Engineer: The target is the peptide ABC transporter substrate-binding protein from Zarconia navalis.

Target sequence: MLKNPMFQSNSNEPNPATPAQMRSNGDREAVKIMVVGSPTAVTKIIHTLYRLGFAEVTAWSPPIPTAIPGEVMRVFVRRVSVDGNSQ

Starting minibinder: DLSEKYYKIAEELVKNPEGLRERVKELAKKLSEKEAAALMKALMGYLILESGEPSKKEIKIFEELFKIFEEKFPGSPEIKRIYKFFKKIVN

Co-folded model of the target and the binder:
Amino acid sequence: MLKNPMFQSNSNEPNPATPAQMRSNGDREAVKIMVVGSPTAVTKIIHTLYRLGFAEVTAWSPPIPTAIPGEVMRVFVRRVSVDGNSQ
Amino acid sequence: DLSEKYYKIAEELVKNPEGLRERVKELAKKLSEKEAAALMKALMGYLILESGEPSKKEIKIFEELFKIFEEKFPGSPEIKRIYKFFKKIVN
């Protein structure tokens, strides 16, 4: 477990904040979260994640095809602060 | 099916970028707005799944596709939405 109280505090909620884009370029990394499967199954997972408070349903990409017929992917991008010693 | 067709076209655009603008313009003459959106989504899927982190050249391929389709289908909410999401993914 990373020691991330600064992550969650600084980025997520408490501060209306100084311009977010400066912070998003500093210590933050983009994490792509992909849900892959049939369209129905992907929708079900996204709605479950919404009910758990993880992300709004509208935050996900439109359904994106994969190389496999009948399979789609929906992507959600979250920027997270990692141990910022490297940058 | 049609998703597979557009995924193959997307792969071809990335692997053979020569004359990209002209090839995309010719393709665009034959596509409806929904088909153009489908190709844009297929290209986004290819770039995410095959490249992971798209290179500047690969991003430029997507940018050219968007420019041509926005010109042909000005103000399309679907095309704009796809592009905005692509920008979120690569930024």

Analyst: All structures and binding outcomes here are computed predictions, not laboratory measurements.

Engineer: The first variant is A42K+R81K+I89L. The binder's Ala42 grazes the target's Pro65, while Arg81 rests on target Pro62 and Ile89 on target Lys32. Is it predicted to bind more strongly than the starting design, our incumbent?

Analyst: No, far more weakly. The model finds no reliable bound arrangement. Lysine may be too bulky for position 42, but the three mutations cannot be judged separately.

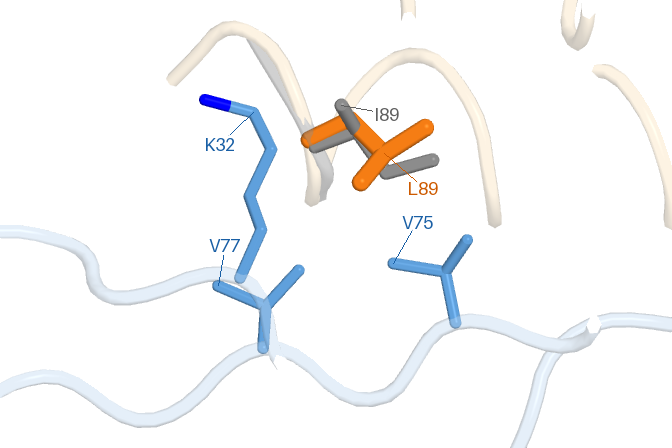
I89L near target Lys32, Val75 and Val77, with the variant laid onto the earlier pose; the old side chain is gray, the new one orange and the target blue. Throughout, dashed lines are the polar contacts of just the one model drawn; the text follows the consensus of the predictions, so the two can differ.

Engineer: Suppose A42E alone replaced that helix 3 alanine beside target Pro65. Would the predicted binding be poorer?

Analyst: Yes, much poorer, again without a dependable pose. Lysine and glutamate carry opposite charges but are both long, so I suspect there is little room against this target loop. The starting design stays.

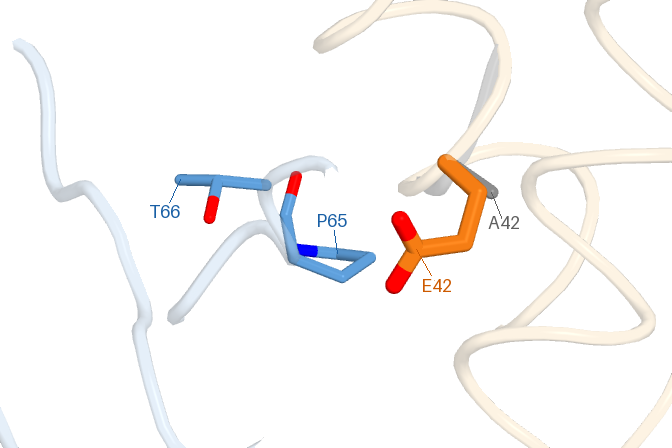
A42E near target Pro65 and Thr66, with the variant laid onto the earlier pose.

Engineer: Next door, the binder's Lys41 lies against target Pro62. Does the model favor binding with K41L?

Analyst: Yes, it binds better in the prediction and becomes the incumbent. Leu41 touches the same proline, whose nonpolar ring probably suits leucine better than a charged side chain.

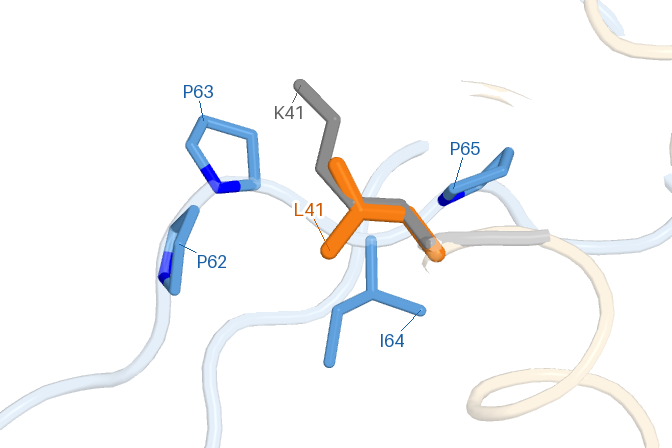
K41L beside target Pro62, Pro63, Ile64 and Pro65.

Engineer: Lys88, in the binder's helix 5, leans on target Val77. Does K88W tighten or loosen the modelled complex?

Analyst: It loosens it, so Lys88 stays. Tryptophan still meets Val77 but finds no new partner. Its large ring may be left exposed, whereas lysine can lay its carbon chain on the valine and keep its charge in water.

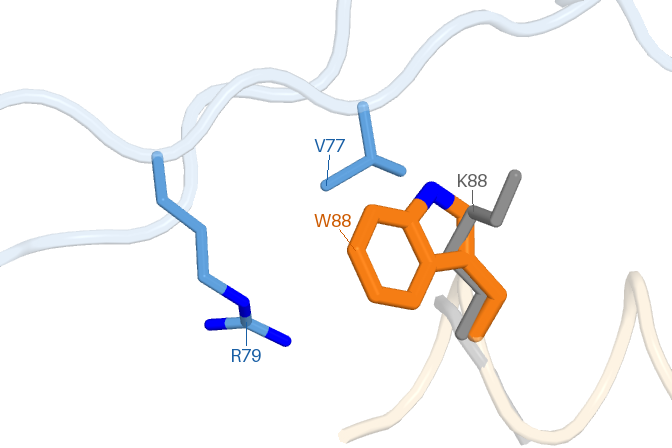
K88W beside target Val77 and Arg79.

Engineer: The binder's Leu49, in helix 3, contacts target Thr66 and Met73. What happens to predicted binding with L49K?

Analyst: It improves, and the mutation is kept. Lys49 holds on to Met73 but leaves Thr66. Elsewhere, binder Glu53 forms a salt bridge with target Lys32, and binder Ile89 gains a backbone hydrogen bond to Lys32 and contact with target Val75. The benefit may come from the binder settling slightly differently.

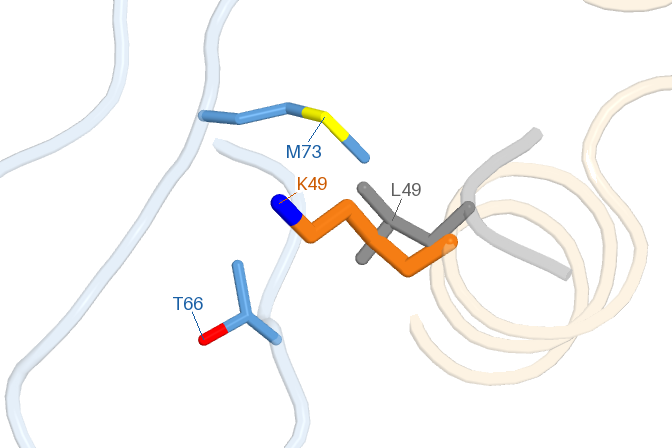
L49K beside target Thr66 and Met73.

Engineer: Phe85, in helix 5, sits against the target's Trp60, Ser61 and Val75. My claim is that F85W and the incumbent bind about equally. True or false?

Analyst: False; the variant is predicted to bind better and takes over. Trp85 gives up Val75 but spans target Ala59, Trp60, Ser61 and Pro62, so its broader ring likely covers that stretch more fully. Binder Glu4 also reaches target Pro69, while Ile89 stops packing against Lys32.

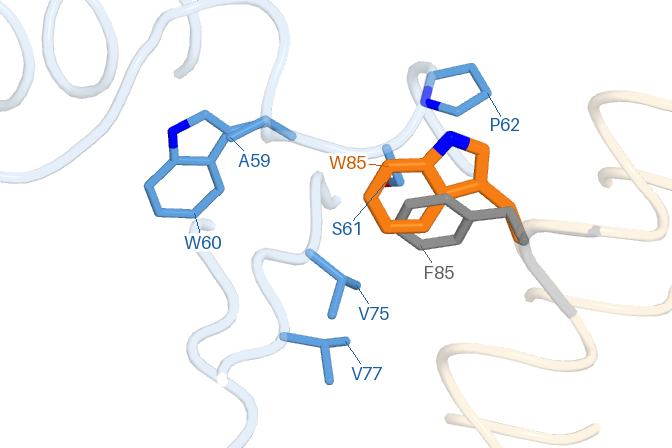
F85W near target Ala59 through Pro62, Val75 and Val77, with the old binder laid onto the new pose.

Engineer: Now E4M+A42G+L65V. The binder's Glu4, in helix 1, touches target Pro69, Ala42 skims target Pro65, and binder Leu65 has no lasting target contact. Is this a stronger predicted binder?

Analyst: Yes, stronger, and all three carry forward. Met4 lies on Pro69, Gly42 still skims Pro65, and Val65 stays clear of the target. Methionine may suit the proline ring, and glycine fits the idea of tight space at 42, but none can be credited individually.

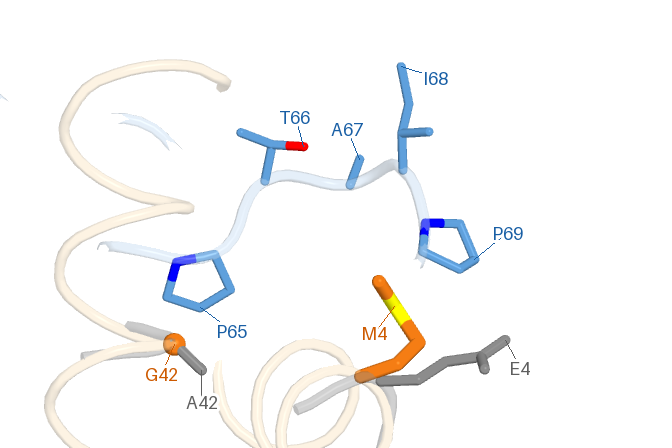
E4M and A42G beside the target loop from Pro65 to Pro69.

Engineer: Suppose W85F put phenylalanine back where tryptophan covers target Ala59 through Pro62. Would binding be poorer in the model?

Analyst: Yes, poorer, so Trp85 stays. Phe85 touches Ala59, Trp60 and Ser61 but misses Pro62, although binder Leu41 picks up contact with that proline. Swaps in both directions favor the larger ring, probably for its reach.

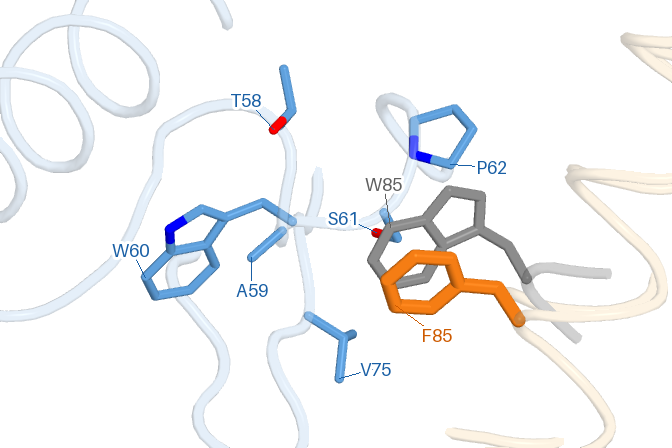
W85F beside target Thr58 through Pro62 and Val75.

Engineer: Consider E50D+R81N+K87E. The binder's Glu50 brushes target Ala67, Arg81 rests on target Pro62, and Lys87 has no regular partner on the target. Is predicted binding better?

Analyst: No, about the same, so the incumbent stands. Asp50 loses its slight contact, Asn81 only grazes Pro62, and Glu87 stays clear. These positions may matter little, or their effects may cancel.

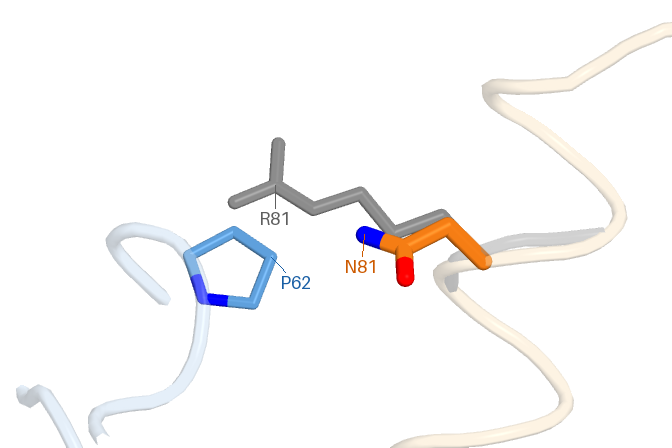
R81N beside target Pro62.

Engineer: Take E50D alone, shortening the helix 3 glutamate that brushes target Ala67. Does the computed complex tighten or loosen?

Analyst: Neither, and Glu50 stays. Aspartate keeps the charge but makes no consistent target contact, which suggests the touch on Ala67 is worth little.

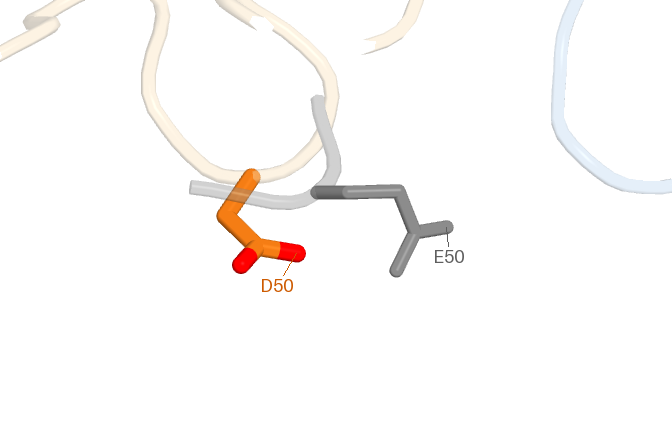
E50D, with the old binder laid onto the new pose and no target residue close enough to draw.

Engineer: The binder's Lys60, in helix 4, has no stable contact with the target. What happens with K60E?

Analyst: Predicted binding stays level, and the mutation is dropped. Glu60 makes no contact either, so the reversed charge is presumably too remote to matter.

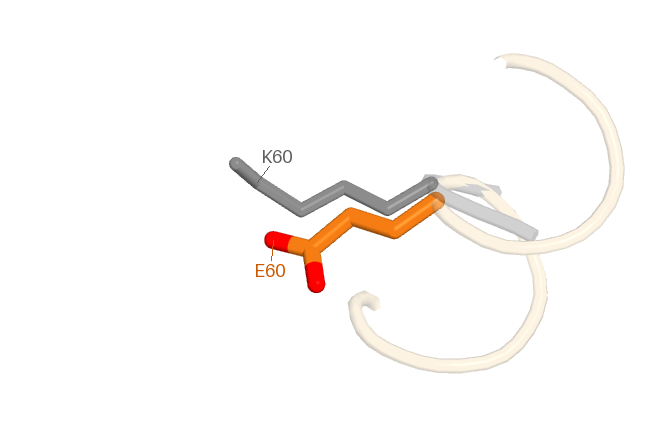
K60E, with no target residue close enough to draw.

Engineer: Ile48, in helix 3, presses against target Met73. I claim the I48A variant binds about as well as the incumbent. True or false?

Analyst: False; it is predicted to bind worse, so Ile48 remains. Alanine scarcely reaches Met73. Trimming the branched side chain probably leaves a gap in the hydrophobic packing against the target's strand.

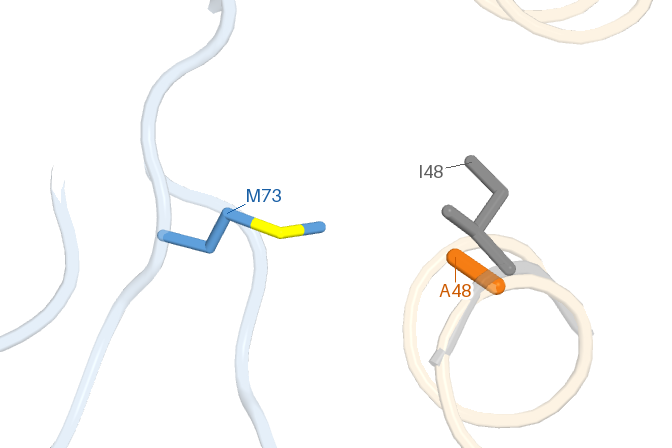
I48A beside target Met73, with the old binder laid onto the new pose.

Engineer: What about R81N alone, replacing the helix 5 arginine on target Pro62? Is that variant stronger in the model?

Analyst: No, equivalent, and it is not adopted. Asn81 only just reaches the proline, so arginine's fuller contact seems dispensable, perhaps because Trp85 also covers Pro62.

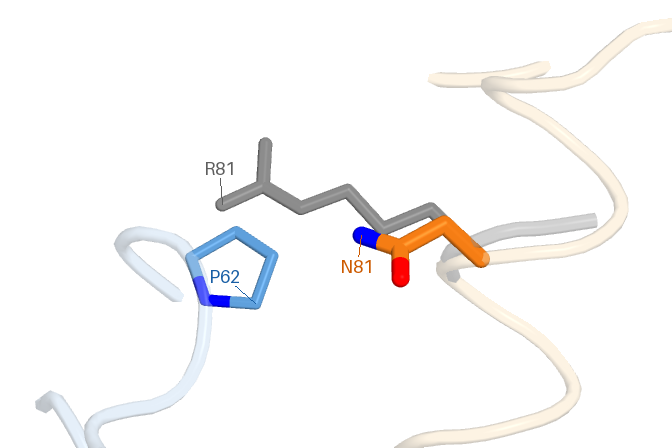
R81N alone, beside target Pro62.

Engineer: Suppose we had K25R+R81N+K84D. Of these binder residues, only Arg81 steadily touches the target, at Pro62. Would you expect a poorer binder?

Analyst: No, it is predicted to be about as good, and the incumbent holds. Asn81 again grazes Pro62, while Arg25 in helix 2 and Asp84 in helix 5 find no target partner. Making helix 5 less positive at these sites appears to be tolerated.

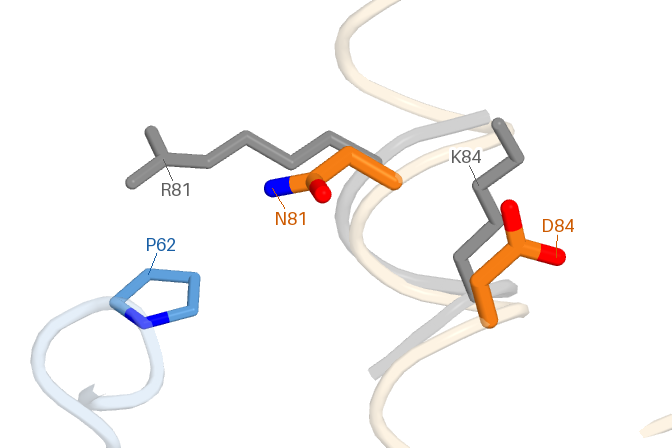
R81N and K84D near target Pro62.

Engineer: The binder's Glu33 is in helix 3, without a persistent target contact. Does E33K give better predicted binding?

Analyst: No, about the same, so Glu33 stays. Lys33 is also out of contact, which likely explains why either charge will do.

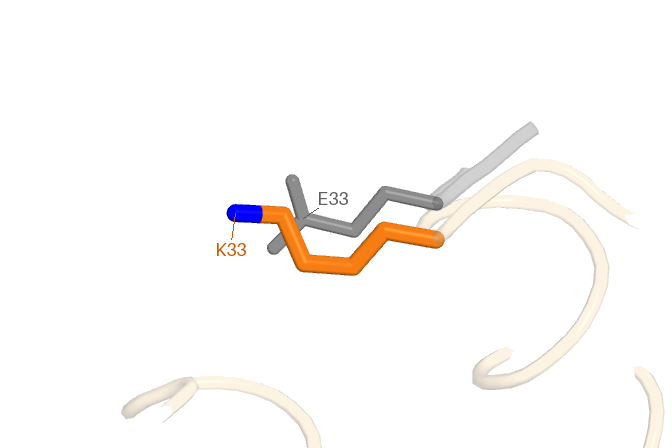
E33K, with no target residue near enough to draw.

Engineer: Gly45, within helix 3, lightly touches the target's Ile64, Pro65 and Met73. Does G45P tighten or loosen the modelled complex?

Analyst: It loosens it greatly and is rejected. Pro45 packs against target Ile64, and binder Leu41 and Ile48 gain target Pro62 and Met34, respectively. But Lys88 loses target Val77, and Ile89 loses both Val75 and its hydrogen bond to Lys32. Proline lacks the backbone NH a helix needs and adds bulk, so it may distort helix 3 and push helix 5 off the target's strands.

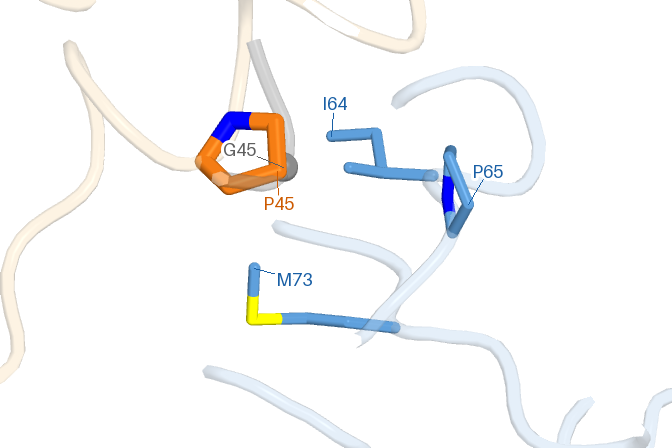
G45P beside target Ile64, Pro65 and Met73.

Engineer: Which design comes out best overall?

Analyst: The one carrying E4M+K41L+A42G+L49K+L65V+F85W. It has a confidently modelled interface and is predicted to bind far better than the start.

Final sequence: DLSMKYYKIAEELVKNPEGLRERVKELAKKLSEKEAAALMLGLMGYLIKESGEPSKKEIKIFEEVFKIFEEKFPGSPEIKRIYKWFKKIVN

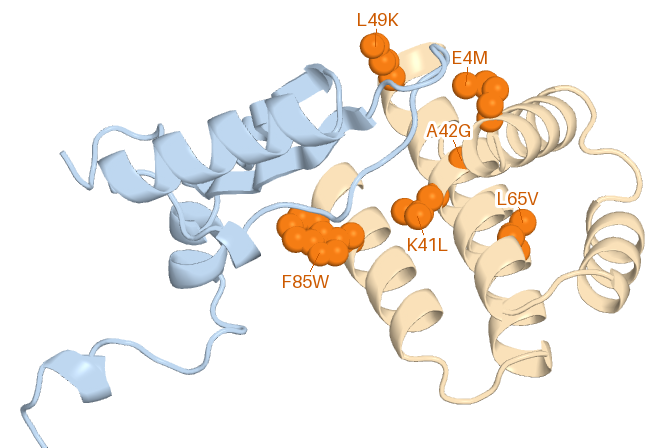
The whole final complex, with the target pale blue, the binder pale orange and side chains that differ from the start as orange spheres.

Engineer: So what does this target want from a binder?

Analyst: The predictions favor largely nonpolar cover over its proline-rich loop and neighboring strands. That means a broad aromatic at binder position 85, with tryptophan spanning target Ala59 through Pro62, and a substantial hydrophobic side chain at 48 against target Met73. Binder Met4 lies on target Pro69, Tyr7 on Pro65 through Ala67, and Met44 on Ile64, though none of these is tested in isolation. Leucine is preferred to lysine at 41, even though its contact with Pro62 comes and goes.

Two binder lysines also suit the interface. In the final model, Lys49 touches target Thr66 and forms a salt bridge with target Glu71, while Lys88 rests on target Val77. Beside it, binder Ile89 contacts target Val75 and makes a backbone hydrogen bond to Lys32.

Changes tried at binder positions 33, 50, 60 and 81 make little predicted difference. The models favor keeping 42 and 45 small, and avoiding long charged side chains at 42, proline at 45, alanine at 48 and tryptophan at 88.